# Fitting a helical minibinder to a HugZ family protein

A site that mixes hydrocarbon with charge sets a binder two tasks: to cover the nonpolar side chains and to leave the polar groups with partners, whether protein or water. Such a site was the subject here, on a HugZ family protein from Gammaproteobacteria, and the binder was a 75-residue helical miniprotein.

Target sequence: MTTPTIDPDICRKFLHGFASLLLASTDDAGAPEISYSPFILSHEAFFILVSELSGHTANLRHQQQASVMFIENESDASNIYTRRRLIIQCGAREHSRTHTRWASLLPLFRERFGETISVIETLADFVLMELQPVNGRWITGFGQAFSFDQLDFVNAHHIGPNQIKRQRKP

Starting binder: MTDAELDRILDRKFRLLDGFFDRVRSSPSMSPAAVGARVSRLIRAAGAVLVHQLEPGQQRLLRKVEAYVERAAAR

Backbone model:
Amino acid sequence: MTTPTIDPDICRKFLHGFASLLLASTDDAGAPEISYSPFILSHEAFFILVSELSGHTANLRHQQQASVMFIENESDASNIYTRRRLIIQCGAREHSRTHTRWASLLPLFRERFGETISVIETLADFVLMELQPVNGRWITGFGQAFSFDQLDFVNAHHIGPNQIKRQRKP
Amino acid sequence: MTDAELDRILDRKFRLLDGFFDRVRSSPSMSPAAVGARVSRLIRAAGAVLVHQLEPGQQRLLRKVEAYVERAAAR
């Protein structure tokens, strides 16, 4: 039996097909929240625009971490239990509107998402949230999972059952 | 966040948006038809942005946003 391998270009193409990410965050009591946001990928990180009105903004500020997911549409799945997906654990860091990162990335948001960004610029409570990948998994089928820590996927490697059991021990 | 705090935040956002739409309407560089089309797109985009920030269970606040969008479009 050969060890499954990944073509980094396939994984990258899958990621770059999305305009939004699914976001899992937790409040101060540990309760989970699921949400989504349009995003920009830049400098090996995801960037989202978040409002103080949104619950996930408080979660990201306080916990400084989140999990994100990209998953293929149900209609594209050959088997509903094996939908291709990326699951990425991220640190979270806020950039205020006066930060140079805001000024440098806002044009990329405008190019990708158009006039909606002009509305967001007008709404003074939006800030830029950086979601920095710590580690991730690319899952394509039964027994076909790959771990990575960079969004170029060059160092992605297969996760076998024995590797999972070794990590289980403290 | 309480409903009262969310109401105040939405009221401030509506005032900011009204000012933004008024500035777009006053642009001397566009025809009246082009200005009207742009303001209509921006009102719809504002509605979408505000709805995205709210939870599906916040029905009263969602209706408040819908009512604002209707008023802004009627102007």

On the target, a helix presented Glu115, Val119 and Thr122, and the following loop carried Leu123, Ala124 and Asp125. Strands contributed Tyr36, Ser51 and Phe126, and another loop supplied Leu53 and Ser54.

All structures and binding effects described here were computed, not measured. Each variant was built from, and compared with, the best design up to that point, called the template.

## 1. Ala46→Met

Ala46, in the binder's second helix, rested against target Val119. Its replacement by methionine was predicted to be strongly deleterious, and the starting design remained the template. Met46 still touched Val119, so the contacts alone did not explain the penalty. The longer side chain may have been hard to accommodate in these particular surroundings.

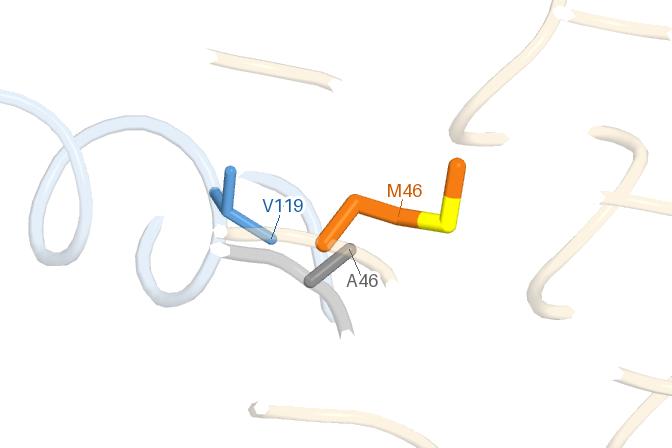
Ala46→Met beside target Val119, with the old side chain in gray, the new one in orange and the target in blue. The close-ups each come from a single predicted structure, whose polar contacts are dashed; a bond that most other predictions lack is treated as absent in the text.

## 2. His52→Tyr and Glu55→Asn

Binder His52, in helix 2, lay against target Tyr36 and hydrogen-bonded to its backbone, while Glu55, in the following loop, sat near target Glu33. Changing both was predicted to impair binding severely, and neither change was kept. The variant could not be placed on the target with confidence. Loss of the histidine's hydrogen bond was a plausible cause, although the two effects could not be separated.

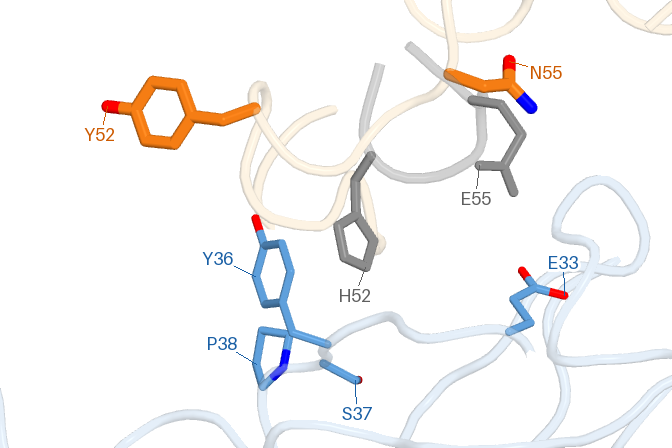
His52→Tyr and Glu55→Asn, overlaid on the template's pose, with target Glu33, Tyr36, Ser37 and Pro38.

## 3. Glu55→Pro

This change affected only the binder's loop glutamate, whose negative charge lay close to that of target Glu33. Proline was predicted to be beneficial and entered the template. Pro55 just grazed target Leu53, and binder Gln53 gained a backbone hydrogen bond to target Ser54. Removing the carboxylate probably relieved repulsion, and the proline ring may also have steadied the neighboring backbone.

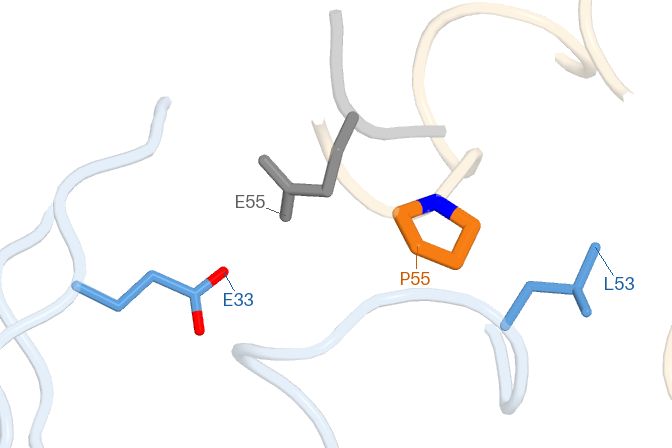
Glu55→Pro with target Glu33 and Leu53.

## 4. Leu17→Phe

Leu17, in the binder's first helix, made a nonpolar contact with target Leu123. The phenylalanine variant was expected to be a much weaker binder and was set aside. The ring reached both Val119 and Leu123 of the target, but binder Phe20, Ala45 and Ala46 lost their respective contacts with target Ser118, Thr116 and Val119. The rigid ring seemed to make room for itself at its neighbors' expense.

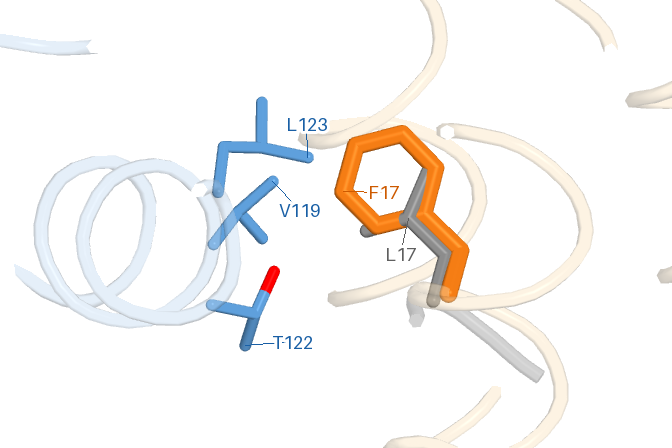
Leu17→Phe with target Val119, Thr122 and Leu123.

## 5. Met1→Tyr

The binder's first residue only brushed target Glu52. Tyrosine in its place was predicted to be neutral, so methionine stayed. Tyr1 made the same marginal contact, while binder Lys13 ceased to lie against target Leu53. The chain end probably contributed little with either side chain.

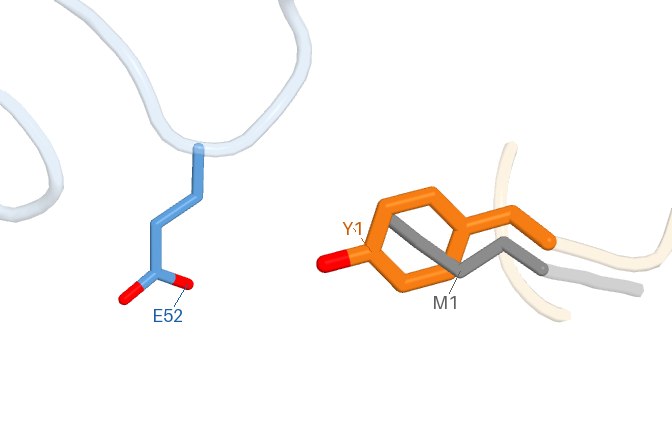
Met1→Tyr beside target Glu52.

## 6. Ala46→Glu and Gln53→Met

Both changes fell in binder helix 2. Ala46 touched target Val119, while Gln53 hydrogen-bonded to target Ser51 and Ser54 and lay against Leu53 and Phe126. The pair was predicted to be very harmful and was discarded. No reliable bound arrangement emerged. Burying a carboxylate beside valine would be costly, but the loss of the glutamine amide could also have contributed.

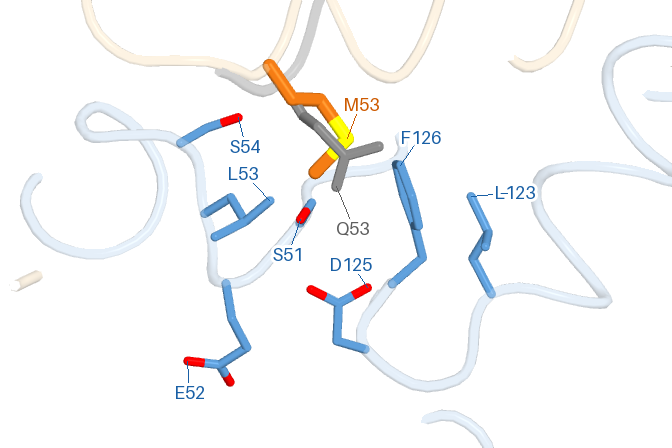
Gln53→Met, overlaid on the template's pose, with target residues including Ser51, Leu53, Ser54 and Phe126.

## 7. Leu17→Tyr

Tyrosine replaced the helix 1 leucine that met target Leu123. A large loss of binding was predicted, and the template kept Leu17. Tyr17 contacted target Val119, Thr122 and Leu123 and hydrogen-bonded to the Val119 backbone. However, binder Ala45 parted from target Thr116, and the hydrogen bonds to target Tyr36 and Ser54 disappeared. As with phenylalanine, a ring here appeared to disturb the wider fit, outweighing its local gains.

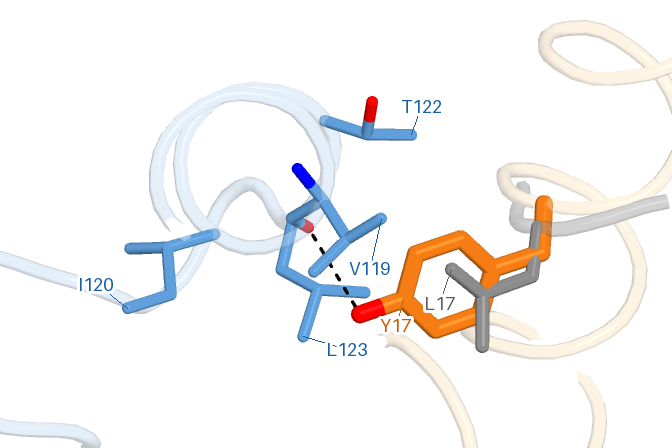
Leu17→Tyr with target Val119, Ile120, Thr122 and Leu123.

## 8. Leu16→Gln

Leu16, in binder helix 1, made only glancing contact with target Thr122, Leu123 and Ala124. Glutamine was predicted to improve binding, and it joined Pro55 in the template. Gln16 settled against Leu123 and hydrogen-bonded to the backbone of Ala124, while binder Phe20 recovered contact with target Val119. Glutamine probably suited this loop because its methylene groups could cover hydrocarbon while its amide engaged the main chain, which a leucine side chain cannot do.

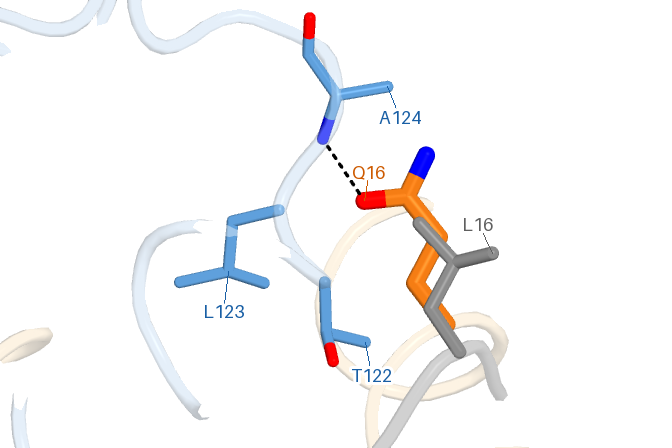
Leu16→Gln with target Thr122, Leu123 and Ala124.

## 9. Leu17→Met and Ala46→Met

Methionines replaced binder Leu17, which touched target Leu123, and binder Ala46, which touched target Val119. Together they were predicted to be harmless but no better, and the template stood. Met17 spread across target Val119, Thr122 and Leu123, and Met46 still met Val119. Binder Gln53 gained a main-chain hydrogen bond with target Ser54, whereas binder Ile9, Gln16 and Phe20 lost some packing.

Met46 was therefore not always costly. Flexible Met17 may have helped accommodate it, but the template had also acquired Pro55 and Gln16 since variant 1, leaving the cause uncertain.

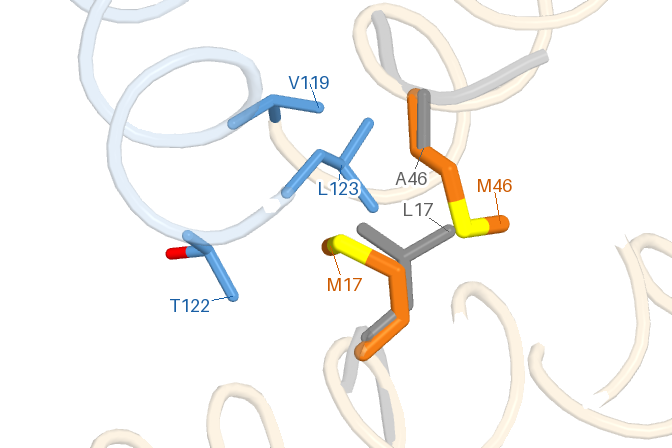
Leu17→Met and Ala46→Met with target Val119, Thr122 and Leu123.

## 10. Gln16→Glu and Ser40→Gly

Binder Gln16 engaged target Leu123 and the Ala124 backbone, whereas Ser40, in binder helix 2, had no persistent partner on the target. The combination was predicted to be neutral and was not adopted. Glu16 reproduced the glutamine's contacts, and Gly40 stayed clear of the interface. Reach and hydrogen bonding seemed to matter more than charge at position 16.

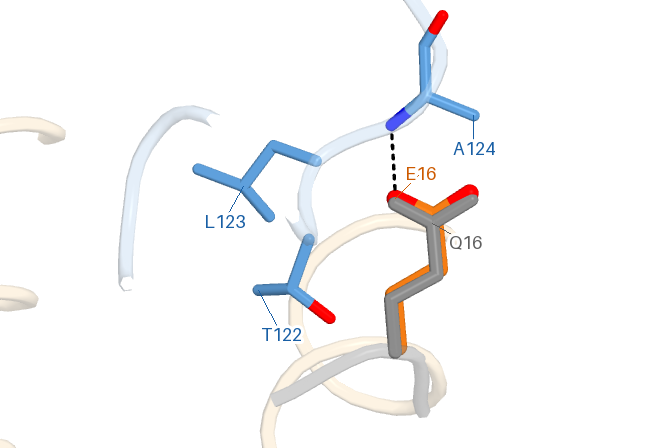
Gln16→Glu with target Thr122, Leu123 and Ala124.

## 11. Ile9→Arg and Leu42→Asn

Ile9, in binder helix 1, covered target Glu52 and Leu53, and Leu42, in binder helix 2, lay along target Glu115. With both made polar, the variant was expected to be a far weaker binder, and it was dropped. Its position on the target could not be modelled confidently. Lost hydrophobic packing, at the interface or within the binder, was a likely reason, though neither change was tested alone.

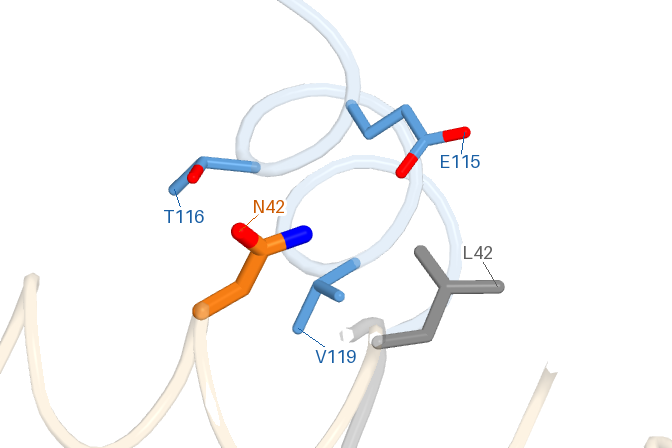
Leu42→Asn, overlaid on the template's pose, with target Glu115, Thr116 and Val119.

## 12. Phe20→Ile

From binder helix 1, Phe20 spanned Ser118, Val119 and Thr122 on the target helix. Isoleucine was predicted to be deleterious, so phenylalanine was retained. Ile20 reached Ser118 and Thr122 but not Val119, and binder Ile9 lost touch with target Glu52. The shorter, β-branched side chain probably covered the valine less well.

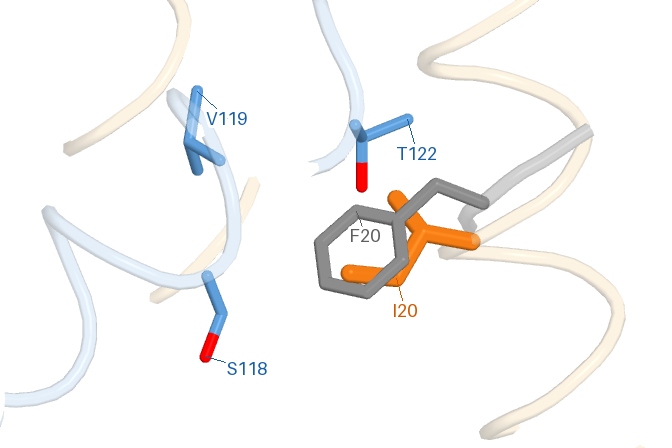
Phe20→Ile with target Ser118, Val119 and Thr122.

## 13. Phe20→Leu

The same binder ring, lying across target Ser118, Val119 and Thr122, was exchanged for leucine. Predicted binding was essentially unchanged, and the template kept Phe20. Leu20 held Val119 and Thr122 but gave up Ser118. Binder Ile9 again lost target Glu52, so that loss did not distinguish the two isomers. The comparison suggested that covering the valine mattered more than touching the serine.

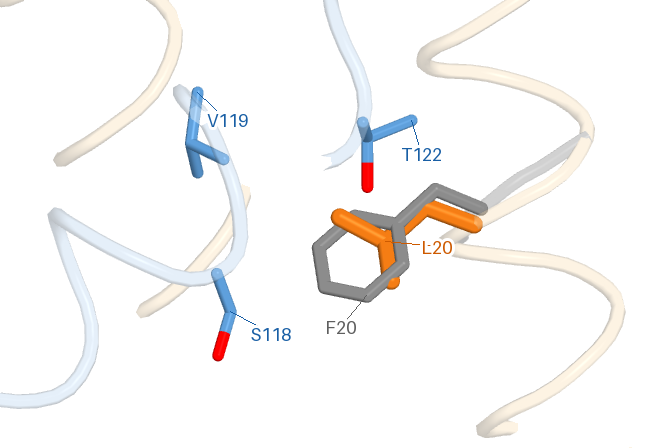
Phe20→Leu with target Ser118, Val119 and Thr122.

## 14. Phe20→Trp and Val49→Met

Two binder side chains were enlarged: Phe20, over target Ser118, Val119 and Thr122, and Val49, which projected from helix 2 onto target Val119, Ile120 and Phe126. This was predicted to impair binding greatly, and neither change was carried forward. Both new residues kept the old partners, yet binder Ala45 lost target Thr116 and binder His52 lost its hydrogen bond to target Tyr36. Extra bulk at either or both positions may have displaced helix 2.

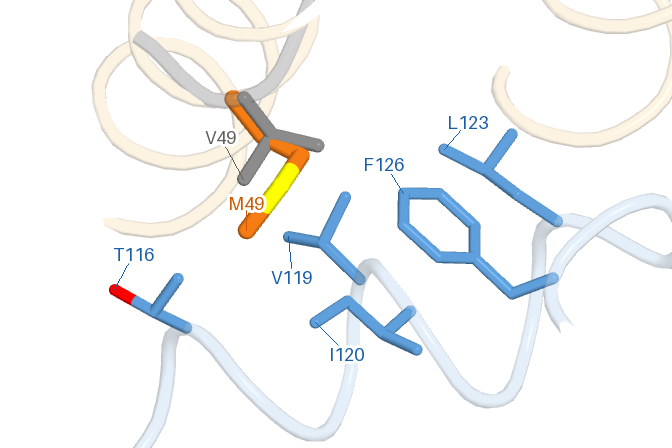
Val49→Met with target Thr116, Val119, Ile120, Leu123 and Phe126.

## 15. Gln53→Ser and Lys64→Arg

Binder Gln53, at the end of helix 2, hydrogen-bonded to target Ser51 and Ser54 and touched Leu53 and Phe126. Lys64, in binder helix 3, made no lasting target contact. The pair was predicted to be helpful, and this variant became the template.

Ser53 gave up target Ser51 and Phe126 but kept Leu53 and the bond to Ser54, adding a hydrogen bond between its own backbone and that of Ser54. Binder Lys13 gained packing against target Asp125, while binder Ile9 lost target Glu52. The smaller serine may have let the main chains approach more closely. Arg64 remained outside the interface, but a contribution from it could not be excluded.

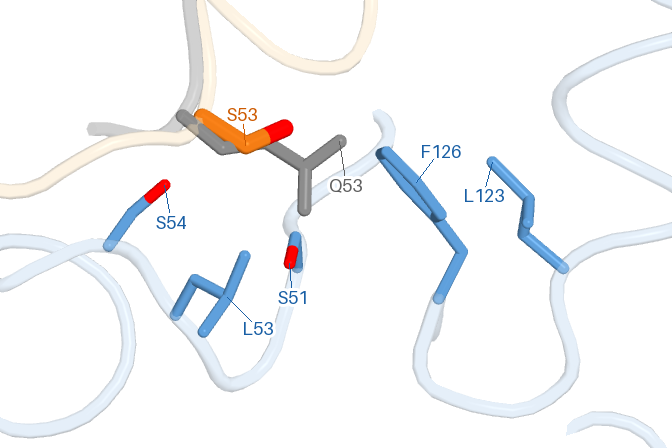
Gln53→Ser with target Ser51, Leu53, Ser54, Leu123 and Phe126.

## 16. Ser40→Asp

Ser40, in binder helix 2, had no regular contact with the target. Aspartate was predicted to be neutral and was not kept. Asp40 likewise found no partner, so its charge was probably too remote from the site to matter.

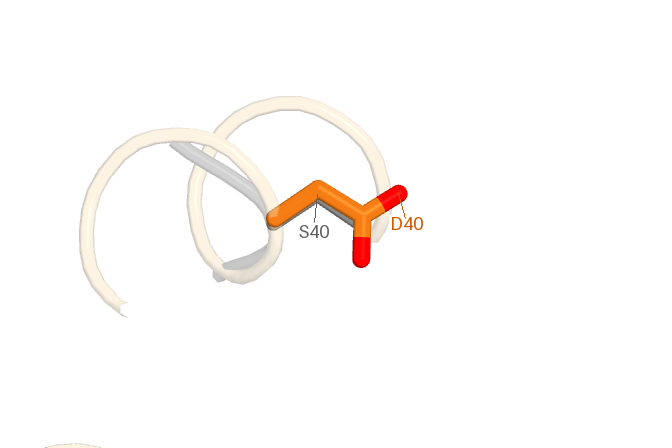
Ser40→Asp, with no target residue near enough to be drawn.

## What the target wanted from a binder

The best design was variant 15, which carried Leu16→Gln, Gln53→Ser, Glu55→Pro and Lys64→Arg. It was expected to be a much stronger binder than the starting design, and its interface was modelled with confidence.

Final binder: MTDAELDRILDRKFRQLDGFFDRVRSSPSMSPAAVGARVSRLIRAAGAVLVHSLPPGQQRLLRRVEAYVERAAAR

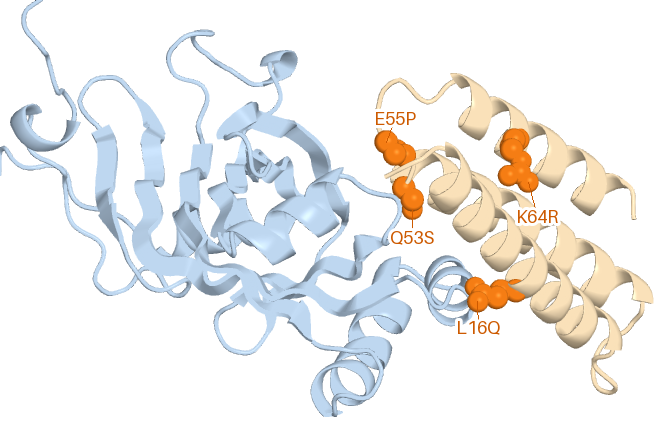
The final complex, with the target in pale blue, the binder in pale orange and side chains that differ from the start as orange spheres.

The predictions favored a closely fitted nonpolar center. Binder Leu17, Phe20, Ala45, Ala46 and Val49 covered the target surface around Val119, Leu123 and Phe126, flanked by binder Ile9 and Leu42. Position 17 suited a nonaromatic hydrophobic chain, and position 20 suited phenylalanine or leucine, which both reached target Val119. Alanine was the safer choice at position 46, where tolerance of methionine depended on context.

Around this center, the models favored hydrogen bonds to the target's backbone: from glutamine or glutamate at binder position 16 to Ala124, from binder His52 to Tyr36, and from the main chain of binder Ser53 to Ser54, with proline nearby at 55. The final design also retained salt bridges from binder Lys13 to target Asp125 and from binder Arg38 and Arg41 to target Glu115, although these positions were never varied.

The predictions argued against aromatic rings at binder position 17, isoleucine at 20 and an acid at 55, near target Glu33. Paired changes also cautioned against enlarging 20 and 49, making 9 and 42 polar, combining Glu46 with Met53, or combining Tyr52 with Asn55. In these models, a larger side chain's added contacts counted for little when the rest of the interface gave way to admit it.